# Nanobody replacements against a Miniimonas SH3 domain-containing protein

The target is the histone acetyltransferase Rv0428c-like SH3 domain-containing protein from Miniimonas, possibly just one domain of it.

Target sequence: MEEPLRAGDRVVLRYRLSEAEVAAAPDGPHLTDVVGVLTQVGADAVVVDSRRGPVTVARSAVVLAKRLPPALPRC

Starting nanobody, numbered sequentially along the chain: QVQLVESGGGSVQAGGSLRLSCAASGRTVRDLAMAWFRQAPGKERENVAVIRARSGSTYYAESVKGRFTISRDNAKNTVYLQMNSLKPEDTAVYYCAADDLDSFNLNDPDYYEYWGQGTQVTVSS

Co-folded model of the target and the binder:
């Protein structure tokens, strides 16, 4: 069994884009991935601190979550 | 869980060829997204080539298109990088990477869970 996601975990999340996000790019994908450290784990949503900034993902939109080891050093 | 071992690095004159190998254990390479990255001294690790899980669709960095080929041998559980028309700017440590989530952003090293130790490629003019 996988342990529950916790703040401080580094993860890859695959999630469904919202209706607004899909509408903003109709030719684009309906799923995407984000990698980073979970900074908030709430009942309805989580926040991933990615290289391009924080990304809020509804828990109901998550298709798959995977815990990763710490990121490689940048240099 | 997954272990990757690179081999085939070495020194070669500009214009020459090398083939790198990445032998995997623990998982079938067909089920993994796999990639080659390289890192020159003082530079960030950059993607060279990707082969997607299952479909085997490939992607190449612009700087290597037409010269490098990534391929997969499922029977040997090994991924290769054929490097032709080598240039001095290809000099770097080359790393094999793998991940079991076939992410949309496989050119980003942050998405790969498993890494080899690296093999040095040196191209002299």

All structures and outcomes here are computed, and none is measured.

## Round 1: D to N at position 108

Problem: What does D to N at position 108, in the binder's CDR3 loop, do?

Solution: Predicted binding is reduced. D108 lies at the edge of contact with the target's loop residue R51, and the variant has no reliable pose. Losing a negative charge near that arginine may contribute.

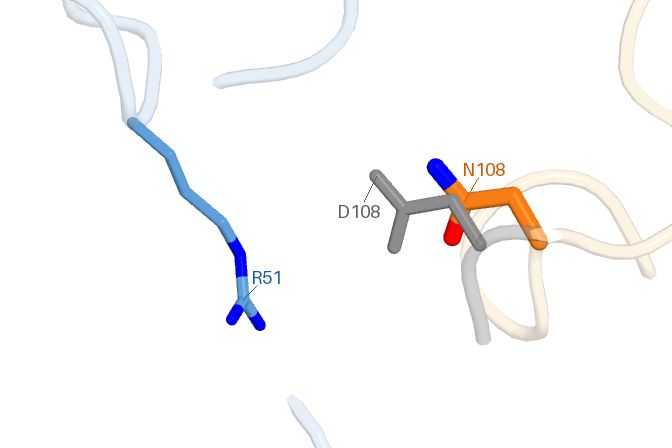
D to N at position 108 beside target R51, with the old side chain gray, the new one orange and target residues blue. Each close-up shows one of several predicted models, with close polar atoms joined by dashes; the text follows the consensus of the predictions, so the two can differ.

## Round 2: S to N at position 103

Problem: How does S to N at position 103, in CDR3, fare?

Solution: The variant is predicted to bind more weakly. S103 only grazes the target's strand residues R14 and D33. With asparagine the binder's placement is uncertain, perhaps because a larger side chain crowds this spot.

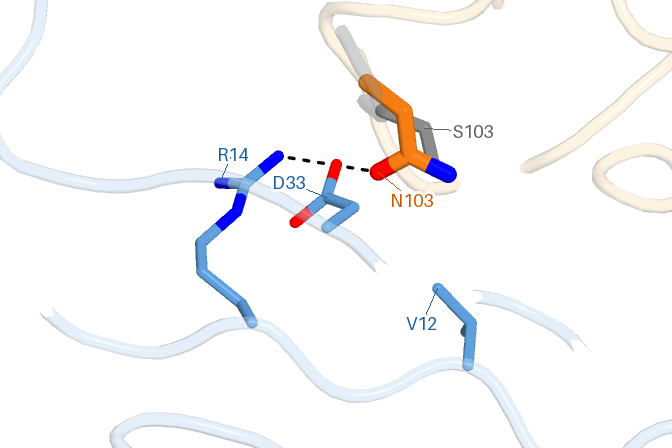
S to N at position 103, with target V12, R14 and D33.

## Round 3: D to E at position 100

Problem: What follows from D to E at position 100, in CDR3?

Solution: The replacement is computed to be unfavorable. D100 forms a salt bridge with the target's K66. Glutamate keeps the charge but yields no dependable complex, suggesting that the acid's reach matters too.

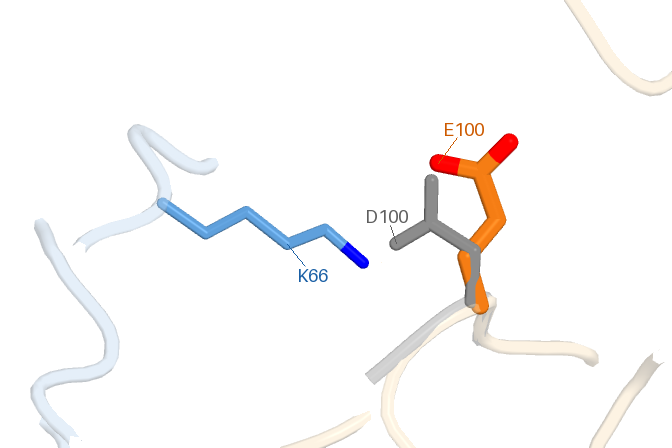
D to E at position 100, with target K66.

## Round 4: L to Q at position 101

Problem: How does L to Q at position 101, in CDR3, affect binding?

Solution: Predicted binding is reduced. L101 rests against the target's V12 and L64, a hydrophobic patch on its strands. Glutamine's polar amide probably suits that patch poorly, and no clear pose emerges.

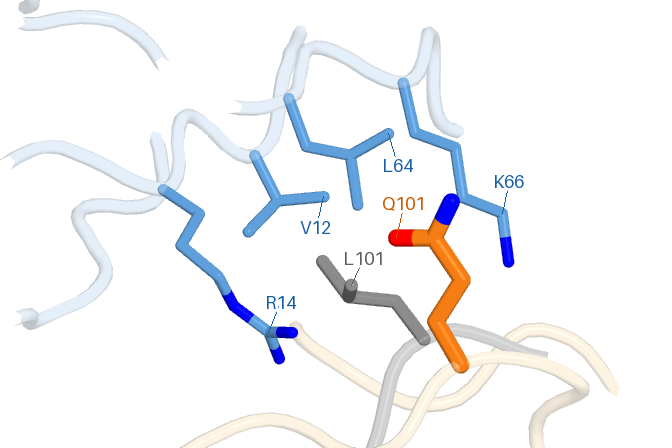
L to Q at position 101, with target V12, R14, L64 and K66.

## Round 5: L to Y at position 101

Problem: What about L to Y at position 101?

Solution: This variant is predicted to bind more weakly, and its position on the target is unresolved. Since neither glutamine nor tyrosine substitutes for leucine, the target's V12 and L64 seem to prefer a compact, nonpolar partner.

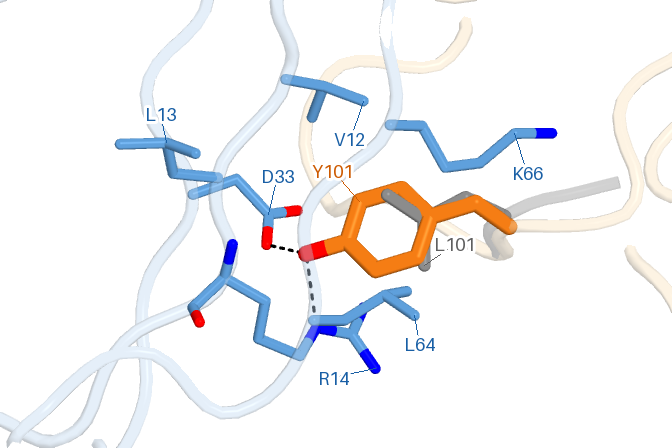
L to Y at position 101, with target V12, R14, L64 and K66 among the residues drawn.

## Round 6: D to Y at position 108

Problem: What is the effect of D to Y at position 108?

Solution: It is computed to be unfavorable. A bulky, neutral ring replaces the small acid near the target's R51. No trustworthy pose results, so tyrosine's contacts are unknown.

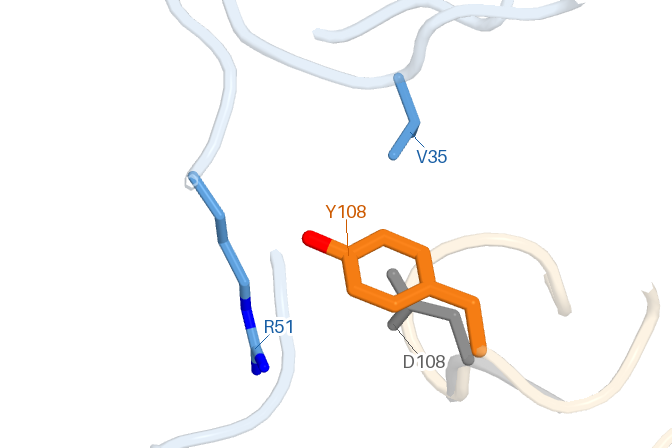
D to Y at position 108, laid onto the earlier design's pose, with target V35 and R51.

## Round 7: D to E at position 108

Problem: How does D to E at position 108 compare with the running best?

Solution: Predicted binding is reduced, and the docking is uncertain. Glutamate keeps the negative charge near the target's R51, so charge alone cannot explain the results here. Aspartate's short length and charge may matter together.

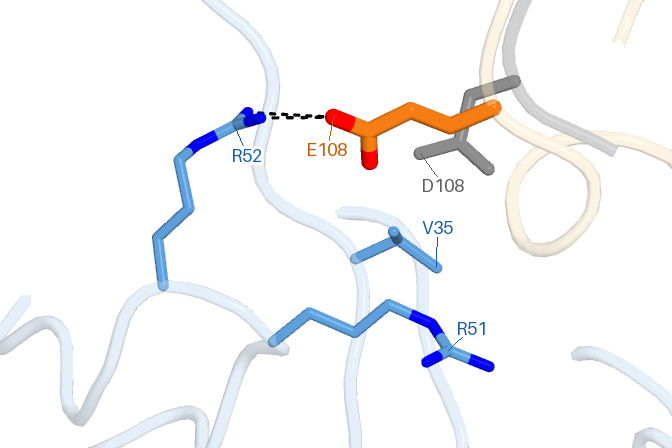
D to E at position 108, with target V35, R51 and R52.

## Round 8: S to L at position 103

Problem: What happens with S to L at position 103?

Solution: The design is predicted to bind more weakly and lacks a settled pose. Polar asparagine and nonpolar leucine both trail serine, hinting that small size matters beside the target's R14 and D33.

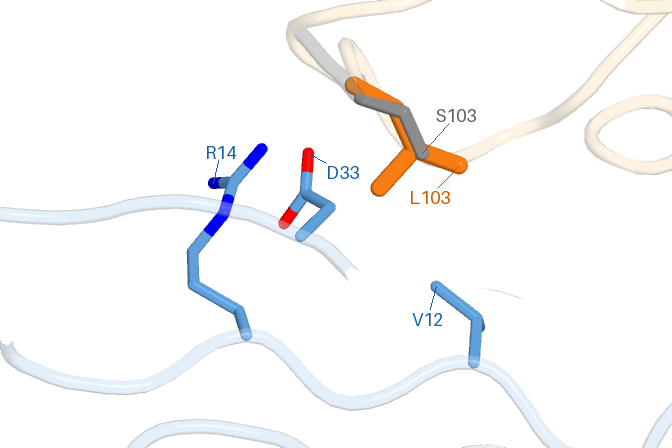
S to L at position 103, with target V12, R14 and D33.

## Round 9: F to Y at position 104

Problem: What does F to Y at position 104, in CDR3, do?

Solution: The replacement is computed to be unfavorable. F104 lies across the target's R14, L31, T32 and D33, with a backbone hydrogen bond to D33. Tyrosine leaves the pose in doubt, possibly because this close fit cannot accommodate a hydroxyl. The starting design remains the running best.

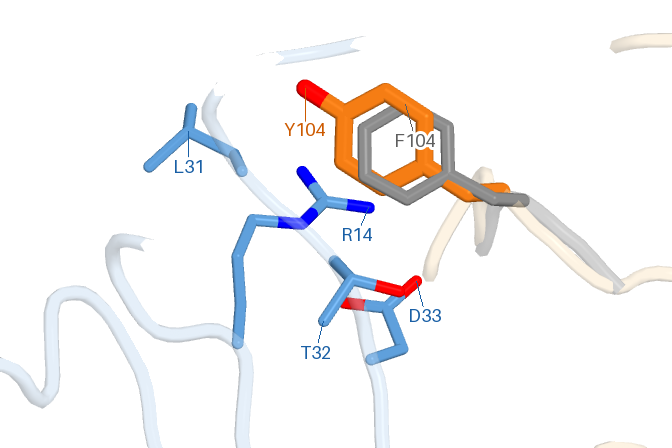
F to Y at position 104, with target R14, L31, T32 and D33.

## Round 10: N to F at position 105

Problem: How does N to F at position 105, in CDR3, fare?

Solution: The variant is predicted to bind much more tightly and becomes the running best. N105 only brushes the target's D33, whereas F105 sits firmly against it. The ring plausibly covers more of the strand, though this contact alone hardly explains so large a gain.

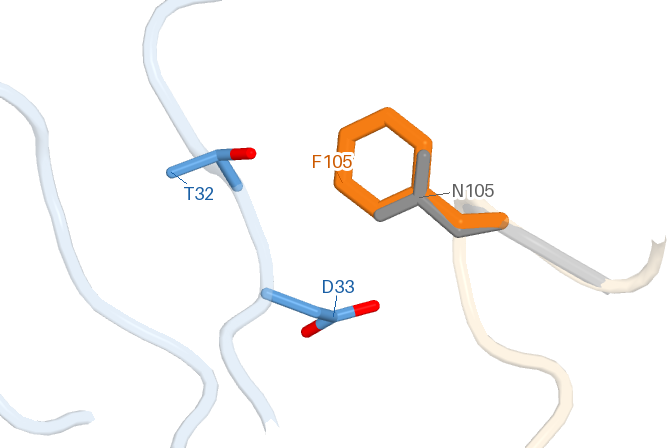
N to F at position 105, with target T32 and D33.

## Round 11: Y to E at position 111

Problem: With F105 carried forward, what does Y to E at position 111, in CDR3, do?

Solution: Predicted binding is greatly reduced. Y111 nestles against the target's V12, D33, V34 and V35, hydrogen bonding to the backbone of D33 and V35. Glutamate gives no credible pose, probably because a charged chain cannot replace a ring among valines.

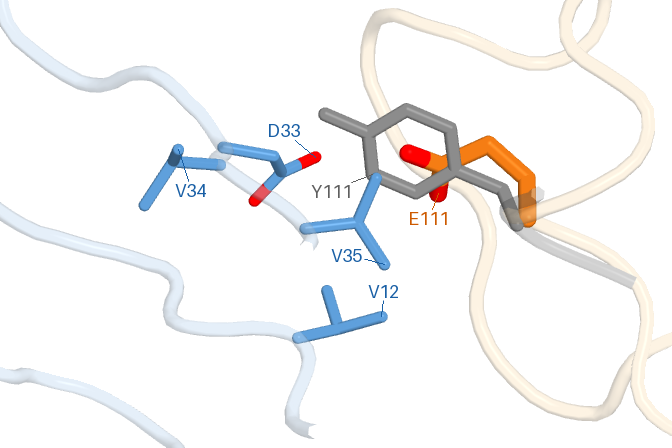
Y to E at position 111, laid onto the earlier design's pose, with target V12, D33, V34 and V35.

## Round 12: Y to K at position 111

Problem: And what of Y to K at position 111?

Solution: It is computed to be strongly unfavorable, with no reliable placement. Both charges fare badly, even with the target's acidic D33 nearby, which points to the loss of tyrosine's ring and hydrogen bonding as the cause.

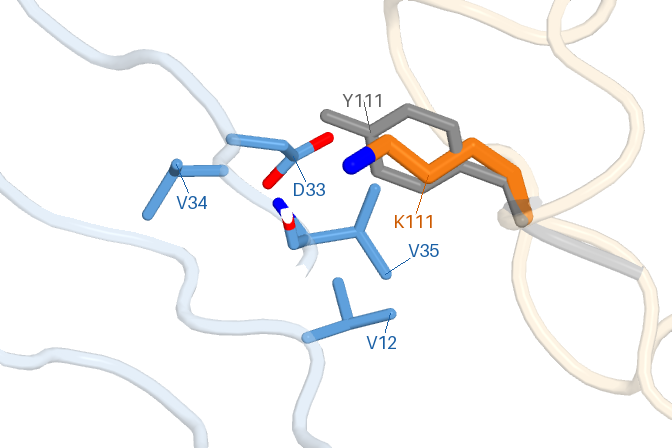
Y to K at position 111, laid onto the earlier design's pose, with target V12, D33, V34 and V35.

## Round 13: D to W at position 110

Problem: What follows from D to W at position 110, in CDR3?

Solution: The variant is predicted to bind far more weakly. D110 lies against the target's V35 and R51, forms a salt bridge with R51 and makes a backbone hydrogen bond to R10. Tryptophan cannot form the salt bridge and may be too bulky, and the complex is poorly defined.

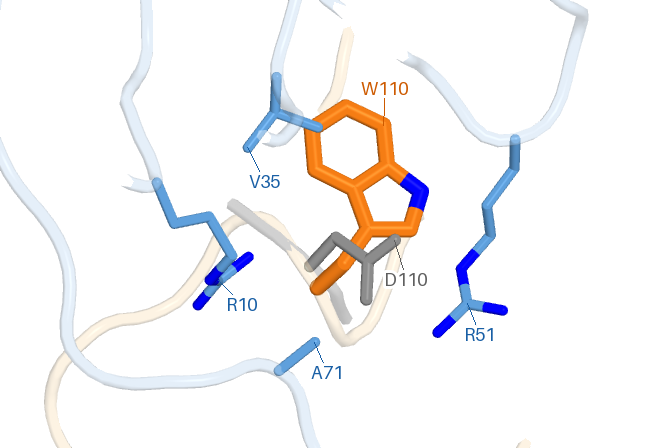
D to W at position 110, laid onto the earlier design's pose, with target R10, V35, R51 and A71.

## Round 14: F to L at position 104

Problem: How does F to L at position 104 affect binding?

Solution: Predicted binding is reduced. L104 keeps contact with the target's T32 and the backbone hydrogen bond to D33, but loses the packing against R14, L31 and D33. A new hydrogen bond from the binder's S103 to target D33 apparently does not compensate. Phenylalanine seems to fit better than either leucine or tyrosine.

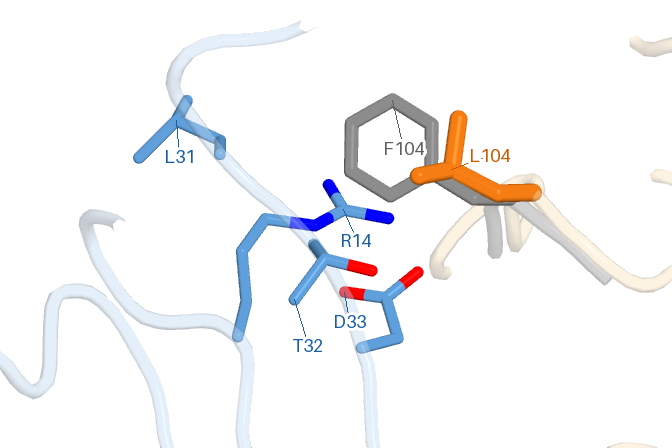
F to L at position 104, with target R14, L31, T32 and D33.

## Round 15: F to Y at position 105

Problem: What is the effect of F to Y at position 105?

Solution: The replacement is computed to be highly unfavorable. F105 leans on the target's D33, while the tyrosine variant cannot be placed with confidence. The contacts do not explain why, but with asparagine also behind phenylalanine, a wholly nonpolar side chain may be preferred.

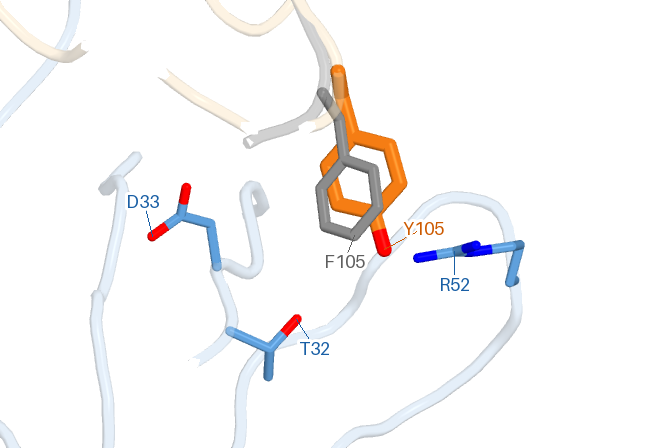
F to Y at position 105, with target T32, D33 and R52.

## Round 16: E to Y at position 113

Problem: How does E to Y at position 113, in CDR3, compare with the running best?

Solution: Predicted binding is sharply reduced. Both side chains contact the target's loop residues L68 and P69, but only glutamate forms a salt bridge with its K66. That lost charge pair is the likely cause.

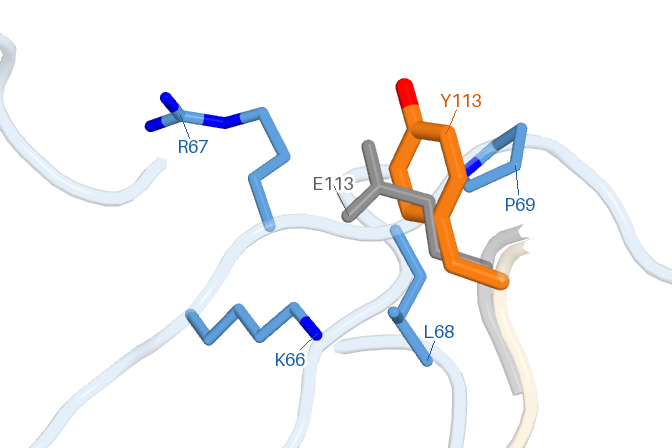
E to Y at position 113, with target K66, R67, L68 and P69.

## Round 17: D to N at position 102

Problem: What happens with D to N at position 102, in CDR3?

Solution: Predicted binding is improved, and this becomes the running best. D102 makes a backbone hydrogen bond to the target's R14, which N102 only skims. The binder's L101 gains a backbone hydrogen bond to R14, while its D99 loses a salt bridge with target K66. The acid-rich loop may settle better with one charge removed, but the contacts do not clearly explain the gain.

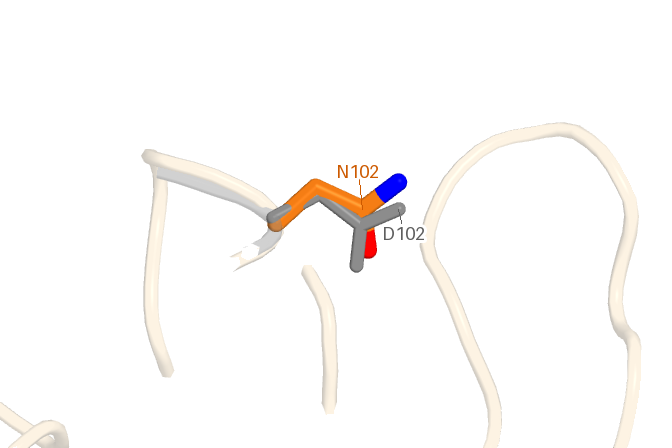
D to N at position 102, with no target residue close enough to be drawn.

## The overall best design

The overall best carries N to F at position 105 and D to N at position 102. It is predicted to bind much more tightly than the start, with a confidently modelled interface.

Final sequence: QVQLVESGGGSVQAGGSLRLSCAASGRTVRDLAMAWFRQAPGKERENVAVIRARSGSTYYAESVKGRFTISRDNAKNTVYLQMNSLKPEDTAVYYCAADDLNSFFLNDPDYYEYWGQGTQVTVSS

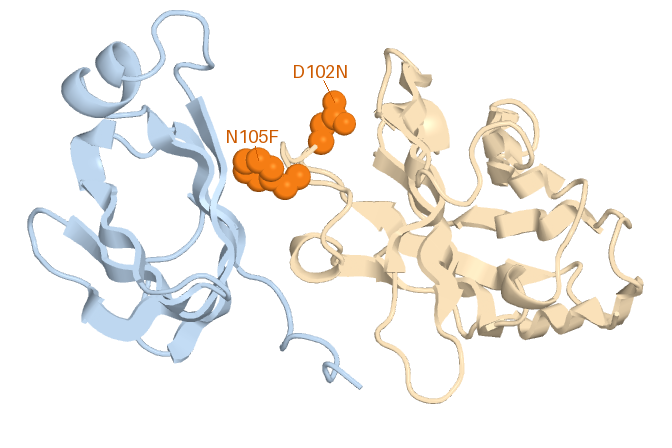
The final complex, with the target pale blue, the binder pale orange and the side chains that differ from the start as orange spheres.

## What this target wants from a binder

The predictions favor a CDR3 that lays closely fitted hydrophobic and aromatic side chains across the target's strands. The binder's L101 covers target V12 and L64, F104 spans R14 and L31 to D33, F105 rests on D33, and Y111 combines packing against valines with hydrogen bonds to the target's backbone. The binder's framework residues R45 and W115 also contact target L72, though neither is varied.

Around this core, the predictions favor acids facing the target's basic residues: binder D100 and E113 for K66, and binder D108 and D110 for R51. They also favor a small serine at binder position 103 and asparagine over aspartate at 102.

The binder replacements they disfavor are longer acids at 100 and 108, neutral residues for the acids at 108, 110 and 113, glutamine or tyrosine at 101, larger side chains at 103, leucine at 104, tyrosine at 104 or 105, and either charge at 111.